# Shaping a nanobody against a DUF3024 protein

A leucine sits on a β-strand of the DUF3024 domain-containing protein from Amycolatopsis, a hydrocarbon side chain in a neighbourhood rich in arginines and glutamates. This protein was the target, and the binder was a nanobody (VHH). All structures were predicted, and every verdict on binding was computed from them rather than measured.

Target sequence: MAIPELALRQIERWCAQRVPEHLRDRLRVECRVRDGVVTIVELRTDDDSEQGIAQLRFDEFGIWSMLRSDGRGGWLADPDAPVASTPPPLLSEI

Starting nanobody: QVQLVESGGGLVQAGGSLRLSCAVSGRTSSFKGVGWFRQAPGKEREFVATISWRDGDTLYADSVKGRFTISRDTAKNMVFLQMNSLKIEDTALYYCAVATRPFPLLLREPEGYDYWGQGTQVTVSS

Backbone model:
């Protein structure tokens, strides 16, 4: 499922704003897109270590949902996370 | 509102021990971690240790590894820092801080923490 361009830009902007400016040369938050899934990761750029944050998933009905990182490379459903037609309601709950 | 109150600071001779306490209040269900930072005069605030609120995993600065132990009691909303084998360079104002955001690589940085206490002074004498 193709992600709407506006939604992707909203997620990318959110990711770019997570790390204070003075730390951005050592830490980044990236979004990685594959099919209808956007994986948000935190990356330490000096040693390439990374930690999963969340996955935002866009389905065939145009609905976004979210999984959270389990801290071990896996993903868990969060029954309290919203579903929405756009990313911002989900991004605010990360 | 999240509030943090540190206690347990004081004067101690080098080689001695102190235990710091941090009483936390507010929406503890939103906590990702509680950490200790310290600031000596003329220096920047420095990471000491952090503990994950839910699962108890710990992270330490290299300068305190093996000497300091962080722990928490979620039933009492307390975090503790046991400081052993104290050195003169451990002299600082010690702050407790709460992280509510899910960015684990920021837990070593002051910017990873949303709420801060007033600090408790630790002075290590020769």
């Amino acid at each position: 499922m193709a992600i709407p361009e506006l939604a992707l830009r909203q997620i990318e902007r959110w990711c770019a704003q997570r790390v204070p400016e003075h730390l951005r040369d050592r830490l980044r938050v990236e979004c990685r897109v594959r099919d209808g899934v956007v994986t948000i990761v935190e990356l330490r750029t000096d040693d390439d270590s990374e930690q999963g944050i969340a996955q935002l998933r866009f389905d065939e009905f145009g609905i976004w949902s979210m999984l959270r990182s389990d801290g071990r490379g896996g993903w868990l459903a969060d029954p309290d996370a919203p579903v929405a037609s756009t990313p911002p309601p989900l991004l605010s709950e990360i | 509102q999240v509030q943090l109150v540190e206690s347990g600071g004081g004067l101690v001779q080098a080689g001695g021990s102190l235990r710091l306490s941090c009483a936390v209040s507010g929406r503890t269900s939103s906590f990702k971690g509680v950490g200790w930072f310290r600031q000596a005069p003329g220096k920047e605030r420095e990471f000491v240790a952090t503990i994950s609120w839910r699962d108890g995993d710990t992270l330490y600065a290299d300068s305190v590894k093996g000497r300091f132990t962080i722990s928490r009691d979620t039933a009492k909303n307390m975090v503790f820092l046991q400081m052993n084998s104290l050195k003169i360079e451990d002299t600082a104002l010690y702050y407790c801080a709460v992280a509510t955001r899910p960015f684990p690589l920021l837990l070593r940085e002051p910017e990873g923490y949303d709420y801060w206490g007033q600090g408790t002074q630790v002075t290590v004498s020769s």

Numbering runs sequentially along each chain, without an antibody scheme. Every mutation was made in the nanobody, on the best design so far, and each candidate was compared with that design.

## The middle of CDR3

The first candidate carried Phe103→Trp + Leu105→Phe, enlarging two hydrophobic side chains in CDR3. The starting design had no reliable placement on the target, so neither original residue had known partners. With these mutations, predicted binding came out weaker, and the starting design was retained. The candidate also failed to settle on the target, leaving no contacts to explain the decline.

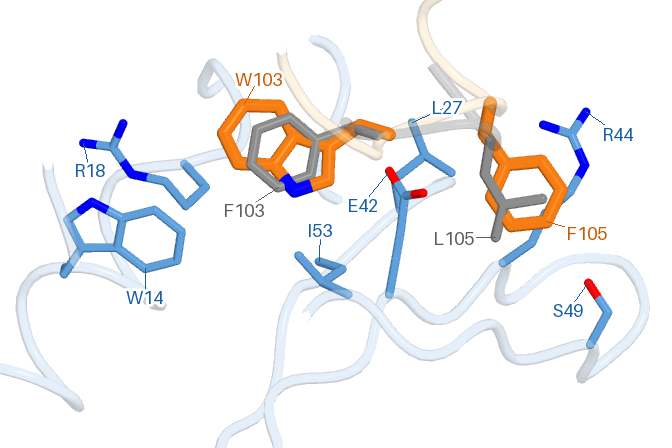
Phe103→Trp + Leu105→Phe near target Trp14, Arg18, Leu27 and Glu42, with old side chains gray, new ones orange and target residues blue. These views use one predicted model apiece and draw its polar contacts as dashes; the discussion ignores those that don't recur across predictions.

Next came Lys32→Arg + Pro104→Ala, in CDR1 and CDR3, again at positions without established contacts. After these mutations, the binder showed a large gain in predicted affinity, and both were carried forward. A defined complex appeared, in which Arg32 hydrogen-bonded to the backbone of target Ser92, while Ala104 made a backbone hydrogen bond to target Glu42 and rested against target Gln51. Proline lacks an amide hydrogen and restricts the chain, so its removal may have let CDR3 align with the target strand. The two contributions were not separated.

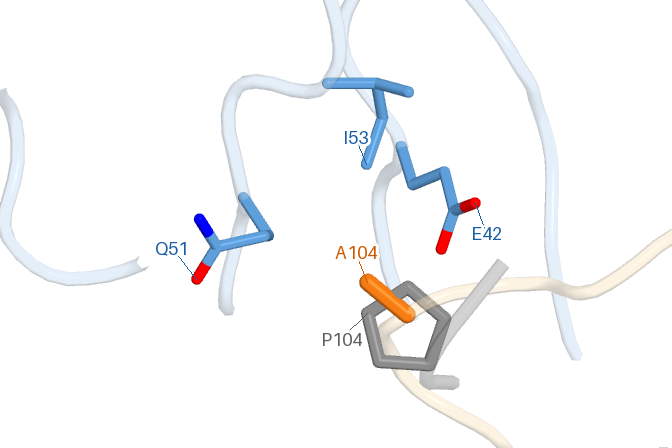
Pro104→Ala beside target Glu42, Gln51 and Ile53.

Phe103→Asn replaced a ring that lay against target Arg18, Val19, Pro20, Leu23, Leu27 and Glu42. Predicted affinity turned out far lower, and phenylalanine stayed. The model could no longer place the nanobody with confidence. Those target residues offer a largely nonpolar surface, including the hydrocarbon stems of the charged side chains, which a small polar amide probably could not cover.

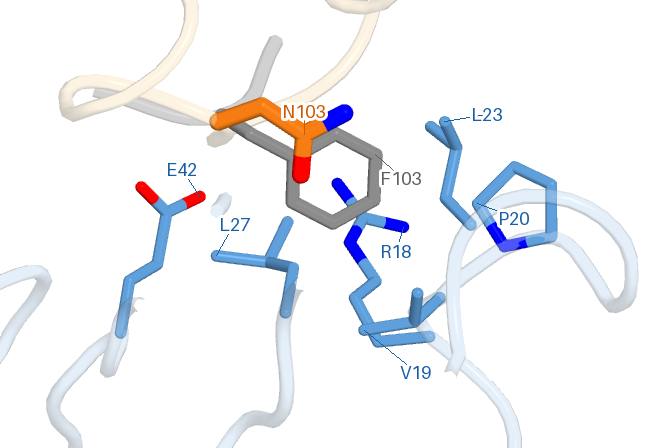
Phe103→Asn among target Arg18, Val19, Pro20, Leu23, Leu27 and Glu42.

Arg101→Tyr + Leu105→Ile altered residues on either side of that ring. Arg101 had leaned on target Arg18 and hydrogen-bonded to its backbone, despite their like charges. Leu105 had touched target Leu27, Glu42, Leu43, Arg44 and Gln51, with backbone hydrogen bonds to Glu42 and Arg44. In this variant, the modelled interaction was greatly weakened, and the pair was dropped. No dependable arrangement remained. Tyrosine may have lost the backbone bond, or isoleucine, which branches nearer the main chain, may have fitted the strand poorly.

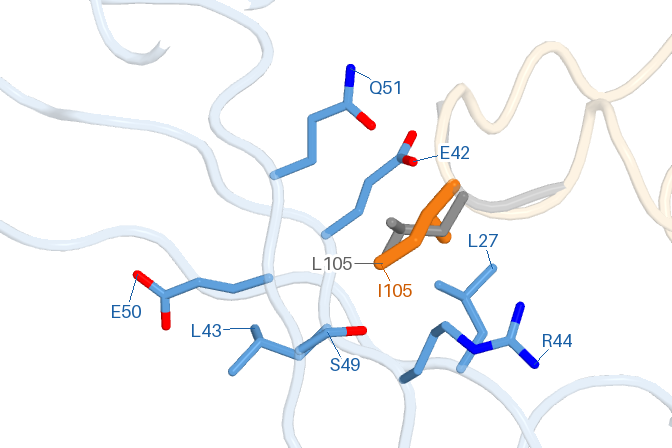
Leu105→Ile beside target Leu27, Glu42, Leu43, Arg44 and Gln51.

## Around the target's Arg26 and Glu42

Glu111→Ser removed a CDR3 carboxylate that formed a salt bridge with target Arg26. The mutation was predicted to be roughly binding-neutral and was not adopted. Ser111 hydrogen-bonded to the same arginine, suggesting that a neutral polar partner could stand in for the charge here.

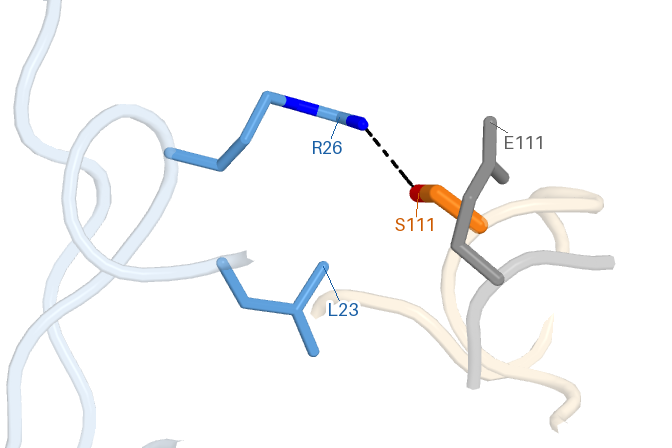
Glu111→Ser near target Leu23 and Arg26.

Arg32→Lys + Ala104→Glu restored the original lysine and put an acid in mid-CDR3. Arg32 had bonded to the backbone of target Ser92, and Ala104 had engaged target Glu42 and Gln51. From what the model said, the pair likely had little effect on binding, so the best design so far stood.

Lys32 only grazed target Ser92 and Ile94. Glu104 kept the backbone bond to target Glu42 and lay against target Gln51 and Ile53. Elsewhere, binder Leu105 reached target Glu50, and binder Glu109 formed a salt bridge with target Arg44. This hinted that the earlier gain owed more to removing proline than to adding arginine, although the new contacts could have masked a loss.

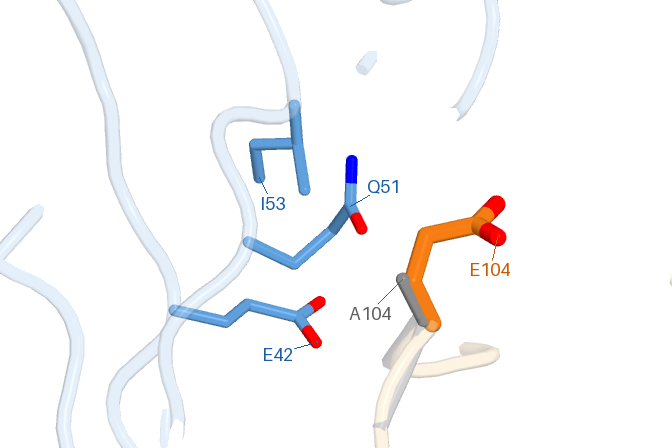
Ala104→Glu beside target Glu42, Gln51 and Ile53.

Glu109→Asp + Gly112→Ala changed the later part of CDR3, where Glu109 only brushed target Arg26 and Gly112 had no consistent partner. With these mutations, predicted binding came out stronger, and both were kept. Asp109 formed a salt bridge with target Arg26, Ala112 lightly touched target Leu23, and binder Glu111 gained a backbone hydrogen bond to target His22. The shorter acid may have positioned its charge better, and alanine may have steadied the loop.

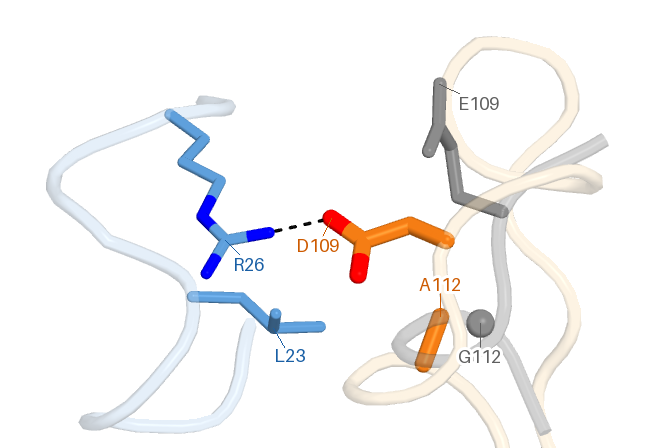
Glu109→Asp + Gly112→Ala near target Leu23 and Arg26.

Phe103→Pro + Asp109→Tyr replaced both the ring lying across target Pro20, Leu23 and Leu27 and the acid paired with target Arg26. The binder showed a large loss in predicted affinity, and neither mutation was kept. Its position on the target became uncertain. Proline offers less surface and constrains the backbone, while tyrosine cannot form a salt bridge, so either could have been responsible.

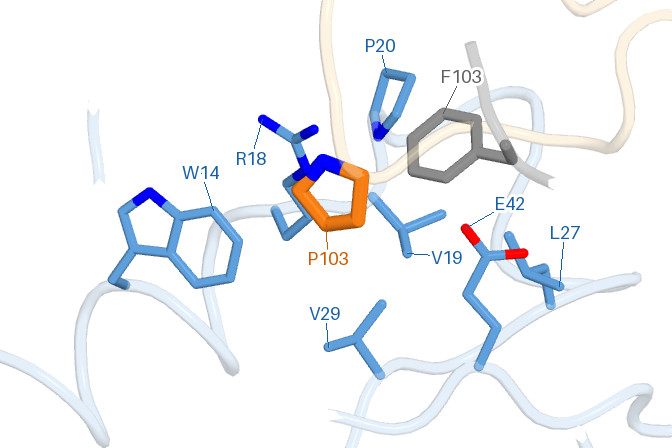
Phe103→Pro, overlaid on the earlier design's pose, near target Trp14, Arg18, Pro20, Leu27 and Glu42.

## Along CDR3 and across to CDR2

Pro102→Ile exchanged a CDR3 residue that made only glancing contact with target Glu42. Predicted affinity turned out higher, and this candidate became the best design so far. Ile102 merely skimmed target Arg18 and Glu42, so direct contacts explained little. Releasing proline's constraint may have helped the loop present the neighbouring Phe103.

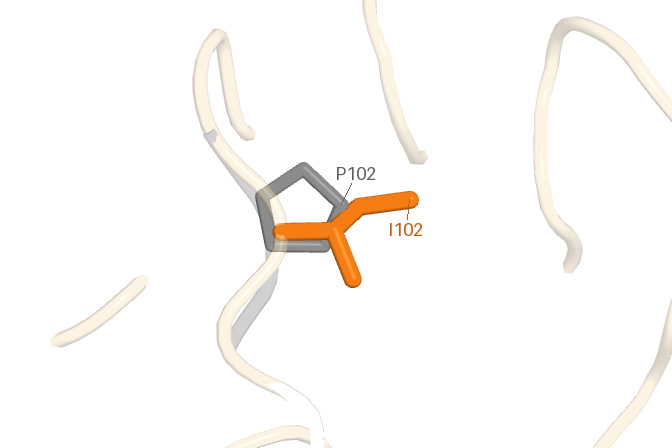
Pro102→Ile, with no target residue near enough to be drawn.

Leu106→Val + Glu111→Gln shortened one side chain and neutralized another. Leu106 had rested on target Leu23 and Leu27. Glu111 had lain against target Arg26, forming a salt bridge with it, and made a backbone bond to target His22. In this variant, the modelled interaction was much weakened, and the pair was discarded.

Val106 retained target Leu27 but no longer reached Leu23. Gln111 kept the backbone bond, packed against target His22 and hydrogen-bonded to target Arg26. Because serine had been tolerated at 111, the lost hydrophobic contact was the likelier cause, though it was not tested alone.

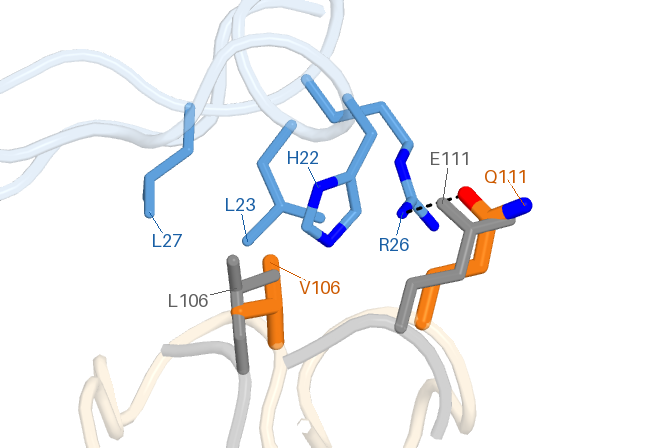
Leu106→Val + Glu111→Gln beside target His22, Leu23, Arg26 and Leu27.

Asp109→Lys + Glu111→Asp changed both acids that formed salt bridges with target Arg26. The combination was a predicted loss for binding and was set aside. Asp111 preserved its salt bridge and the backbone bond to target His22, and touched target Leu23, but Lys109 scarcely met the arginine. Binder Arg54 also moved away from the like charge of target Arg68. Trading an attractive charge at 109 for a repulsive one probably contributed to the decline.

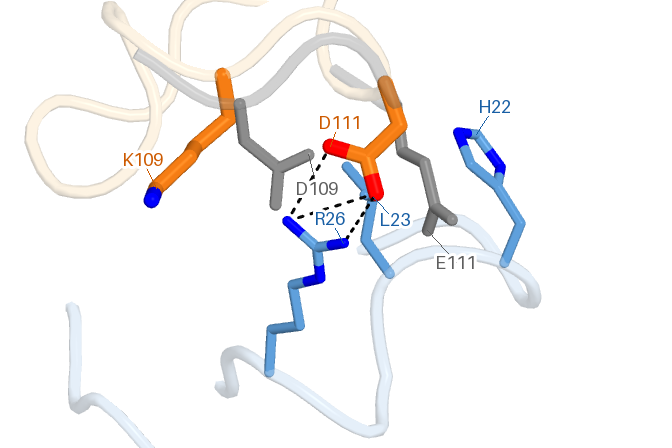
Asp109→Lys + Glu111→Asp near target His22, Leu23 and Arg26.

Arg54→His + Phe103→Lys involved both CDR2 and CDR3. Arg54, close to target Arg68, had held target Glu93 through a salt bridge and a hydrogen bond to its backbone. Phe103 had covered the patch around target Pro20 and Leu27. From what the model said, the pair likely diminished binding severely, and it was rejected. No trustworthy complex emerged. A charged lysine seemed ill suited to the nonpolar patch, and the shorter, mostly neutral histidine was unlikely to reproduce the salt bridge.

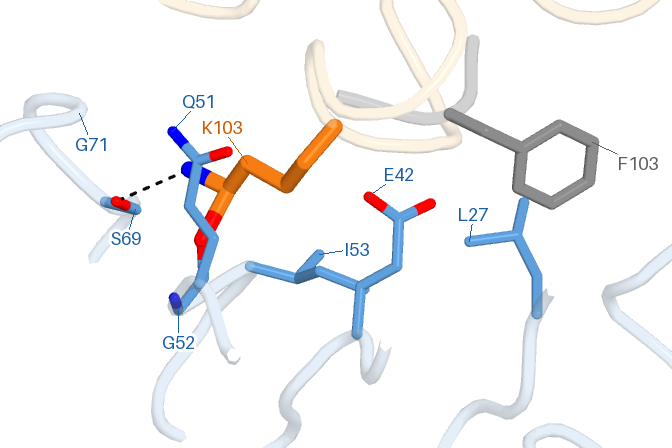
Phe103→Lys with target Leu27, Glu42, Gln51 and Ile53.

Ala104→Tyr + Leu106→Phe introduced aromatic rings where Ala104 made its backbone bond to target Glu42 and Leu106 touched target Leu23 and Leu27. With these mutations, predicted binding came out far weaker, and the best design so far was unchanged.

Tyr104 kept the bond and met target Gln51. Phe106 lay against target Arg26, Leu27 and Arg44 but, like valine before it, missed Leu23. Binder Arg101 and Phe103 lost their hold on target Arg18, while Arg101 and Ile102 shifted onto target Pro20, with Ile102 also touching target Leu27. The added bulk apparently displaced the loop, and the new contacts did not compensate.

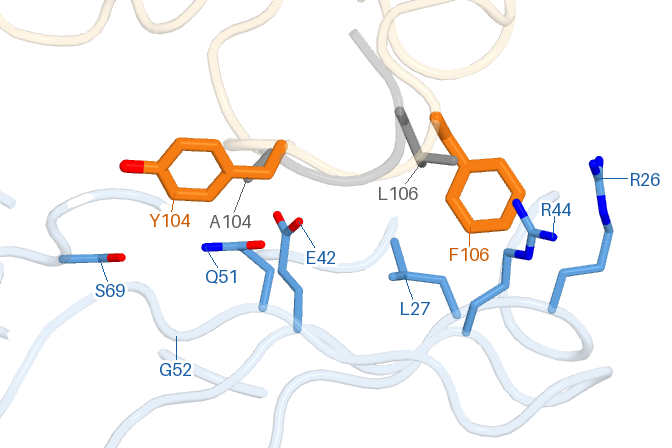
Ala104→Tyr + Leu106→Phe near target Arg26, Leu27, Glu42, Arg44 and Gln51.

## CDR1 and the face of CDR3

Gly33→Leu + Arg101→Lys combined a CDR1 position that had no lasting target contact with the arginine that leaned on target Arg18 and bonded to its backbone. The binder showed a gain in predicted affinity, and both mutations were carried forward.

Lys101 preserved those contacts without the close approach of like charges, while Leu33 remained out of steady contact. Binder Ile102 gained a backbone hydrogen bond to target Arg18, and binder Arg32 bonded to the backbone of target Ile94. Binder Arg54 drew away from target Arg68 and lost its bond to the backbone of target Glu93. Reduced repulsion was a plausible reason, but Leu33 could also have helped by reshaping the loops.

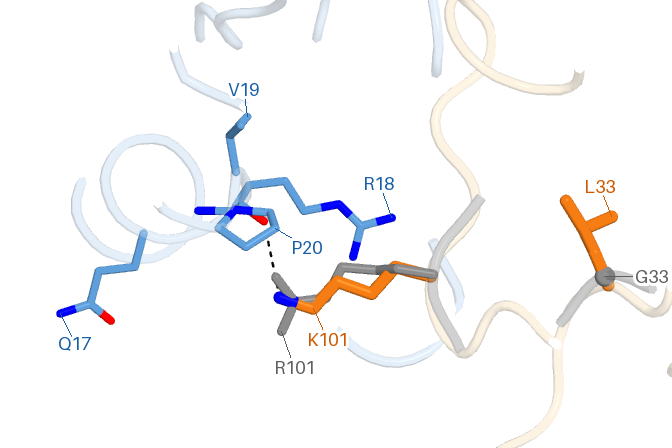
Gly33→Leu + Arg101→Lys, with target Gln17, Arg18, Val19 and Pro20.

Phe31→Val trimmed a CDR1 side chain that had no regular partner on the target. Predicted affinity turned out essentially unchanged, and phenylalanine was retained. Valine made no persistent contact either, consistent with a position outside the interface.

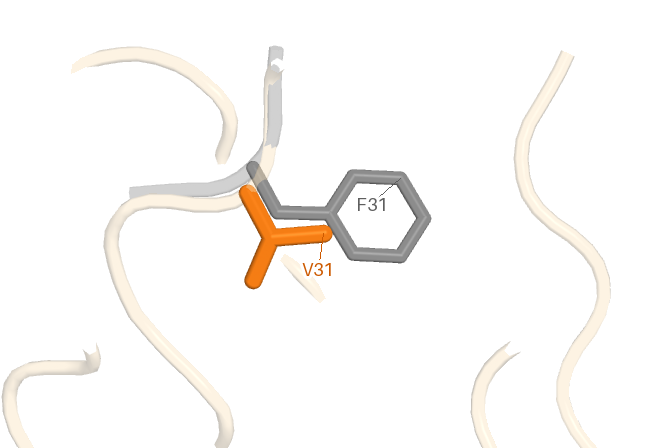
Phe31→Val, with no target residue within drawing distance.

Phe103→Asn + Glu111→Ile altered the ring spanning target Arg18 to Leu27 and the acid that rested on target Arg26 and made a backbone bond to target His22. In this variant, the modelled interaction was sharply weakened, and the pair was dropped. The nanobody again lacked a credible placement. Asn103 alone had done as much earlier, so little could be concluded about Ile111.

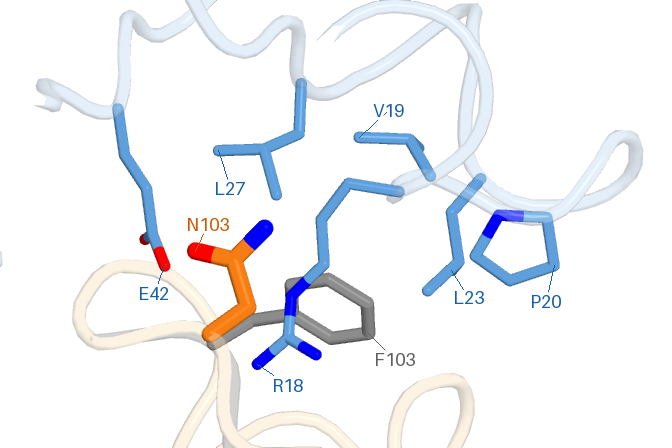
Phe103→Asn, superimposed on the earlier design's pose, among target Arg18, Val19, Pro20, Leu23, Leu27 and Glu42.

Ala104→Gly removed the methyl group from a residue whose backbone bonded to target Glu42. The mutation was a predicted loss for binding, and alanine stayed. Gly104 made the same bond, so the contacts did not explain the difference. Glycine's flexibility may have made the bound shape more costly to adopt.

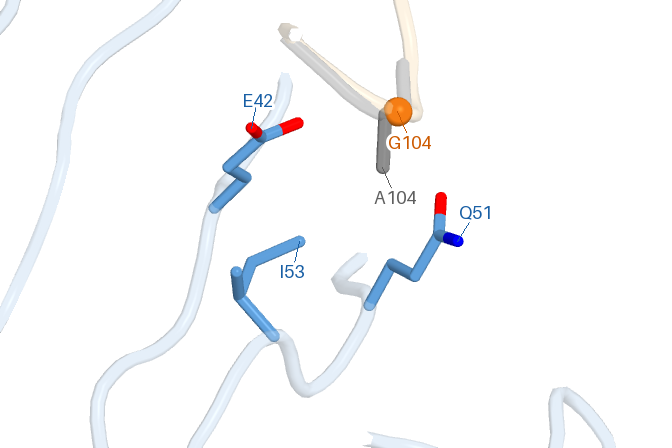
Ala104→Gly beside target Glu42, Gln51 and Ile53.

## The whole interface

The best design overall carried Lys32→Arg + Gly33→Leu + Arg101→Lys + Pro102→Ile + Pro104→Ala + Glu109→Asp + Gly112→Ala. Its predicted binding was far stronger than that of the starting nanobody, and its interface was modelled with confidence.

Final nanobody: QVQLVESGGGLVQAGGSLRLSCAVSGRTSSFRLVGWFRQAPGKEREFVATISWRDGDTLYADSVKGRFTISRDTAKNMVFLQMNSLKIEDTALYYCAVATKIFALLLRDPEAYDYWGQGTQVTVSS

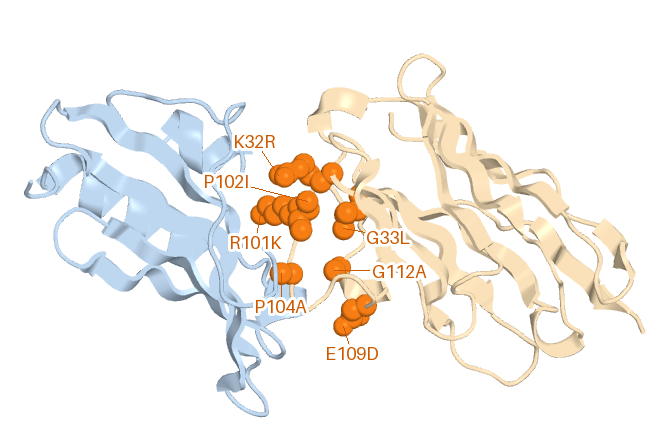
The final complex, with the target pale blue, the nanobody pale orange and side chains that differ from the start as orange spheres.

The predictions favored a hydrophobic CDR3 core centred on the target's Leu27. Binder Phe103 covered the patch around target Val19, Pro20, Leu23 and Leu27, Leu105 lay along the strand at target Glu42 and Leu43, and Leu106 spanned target Leu23 and Leu27. Every candidate that changed one of these residues fared worse, although only position 103 was tested alone.

They also favored a backbone able to hydrogen-bond with target Arg18 and Glu42, with isoleucine at 102 and alanine at 104, where glutamate appeared tolerable too. At the rim, the preferred design placed Lys101 against target Arg18, Asp109 beside target Arg26 and Arg54 against target Glu93, with Arg32 reaching the backbone of target Ile94. Position 111 accepted an acid or serine, and position 31 seemed to matter little.

The predictions argued against polar residues at 103, glycine at 104 and proline at 102. With less certainty, because the mutations came in pairs, they also disfavored proline at 104, a positive charge at 109, and either shrinking or enlarging the side chains of the hydrophobic core.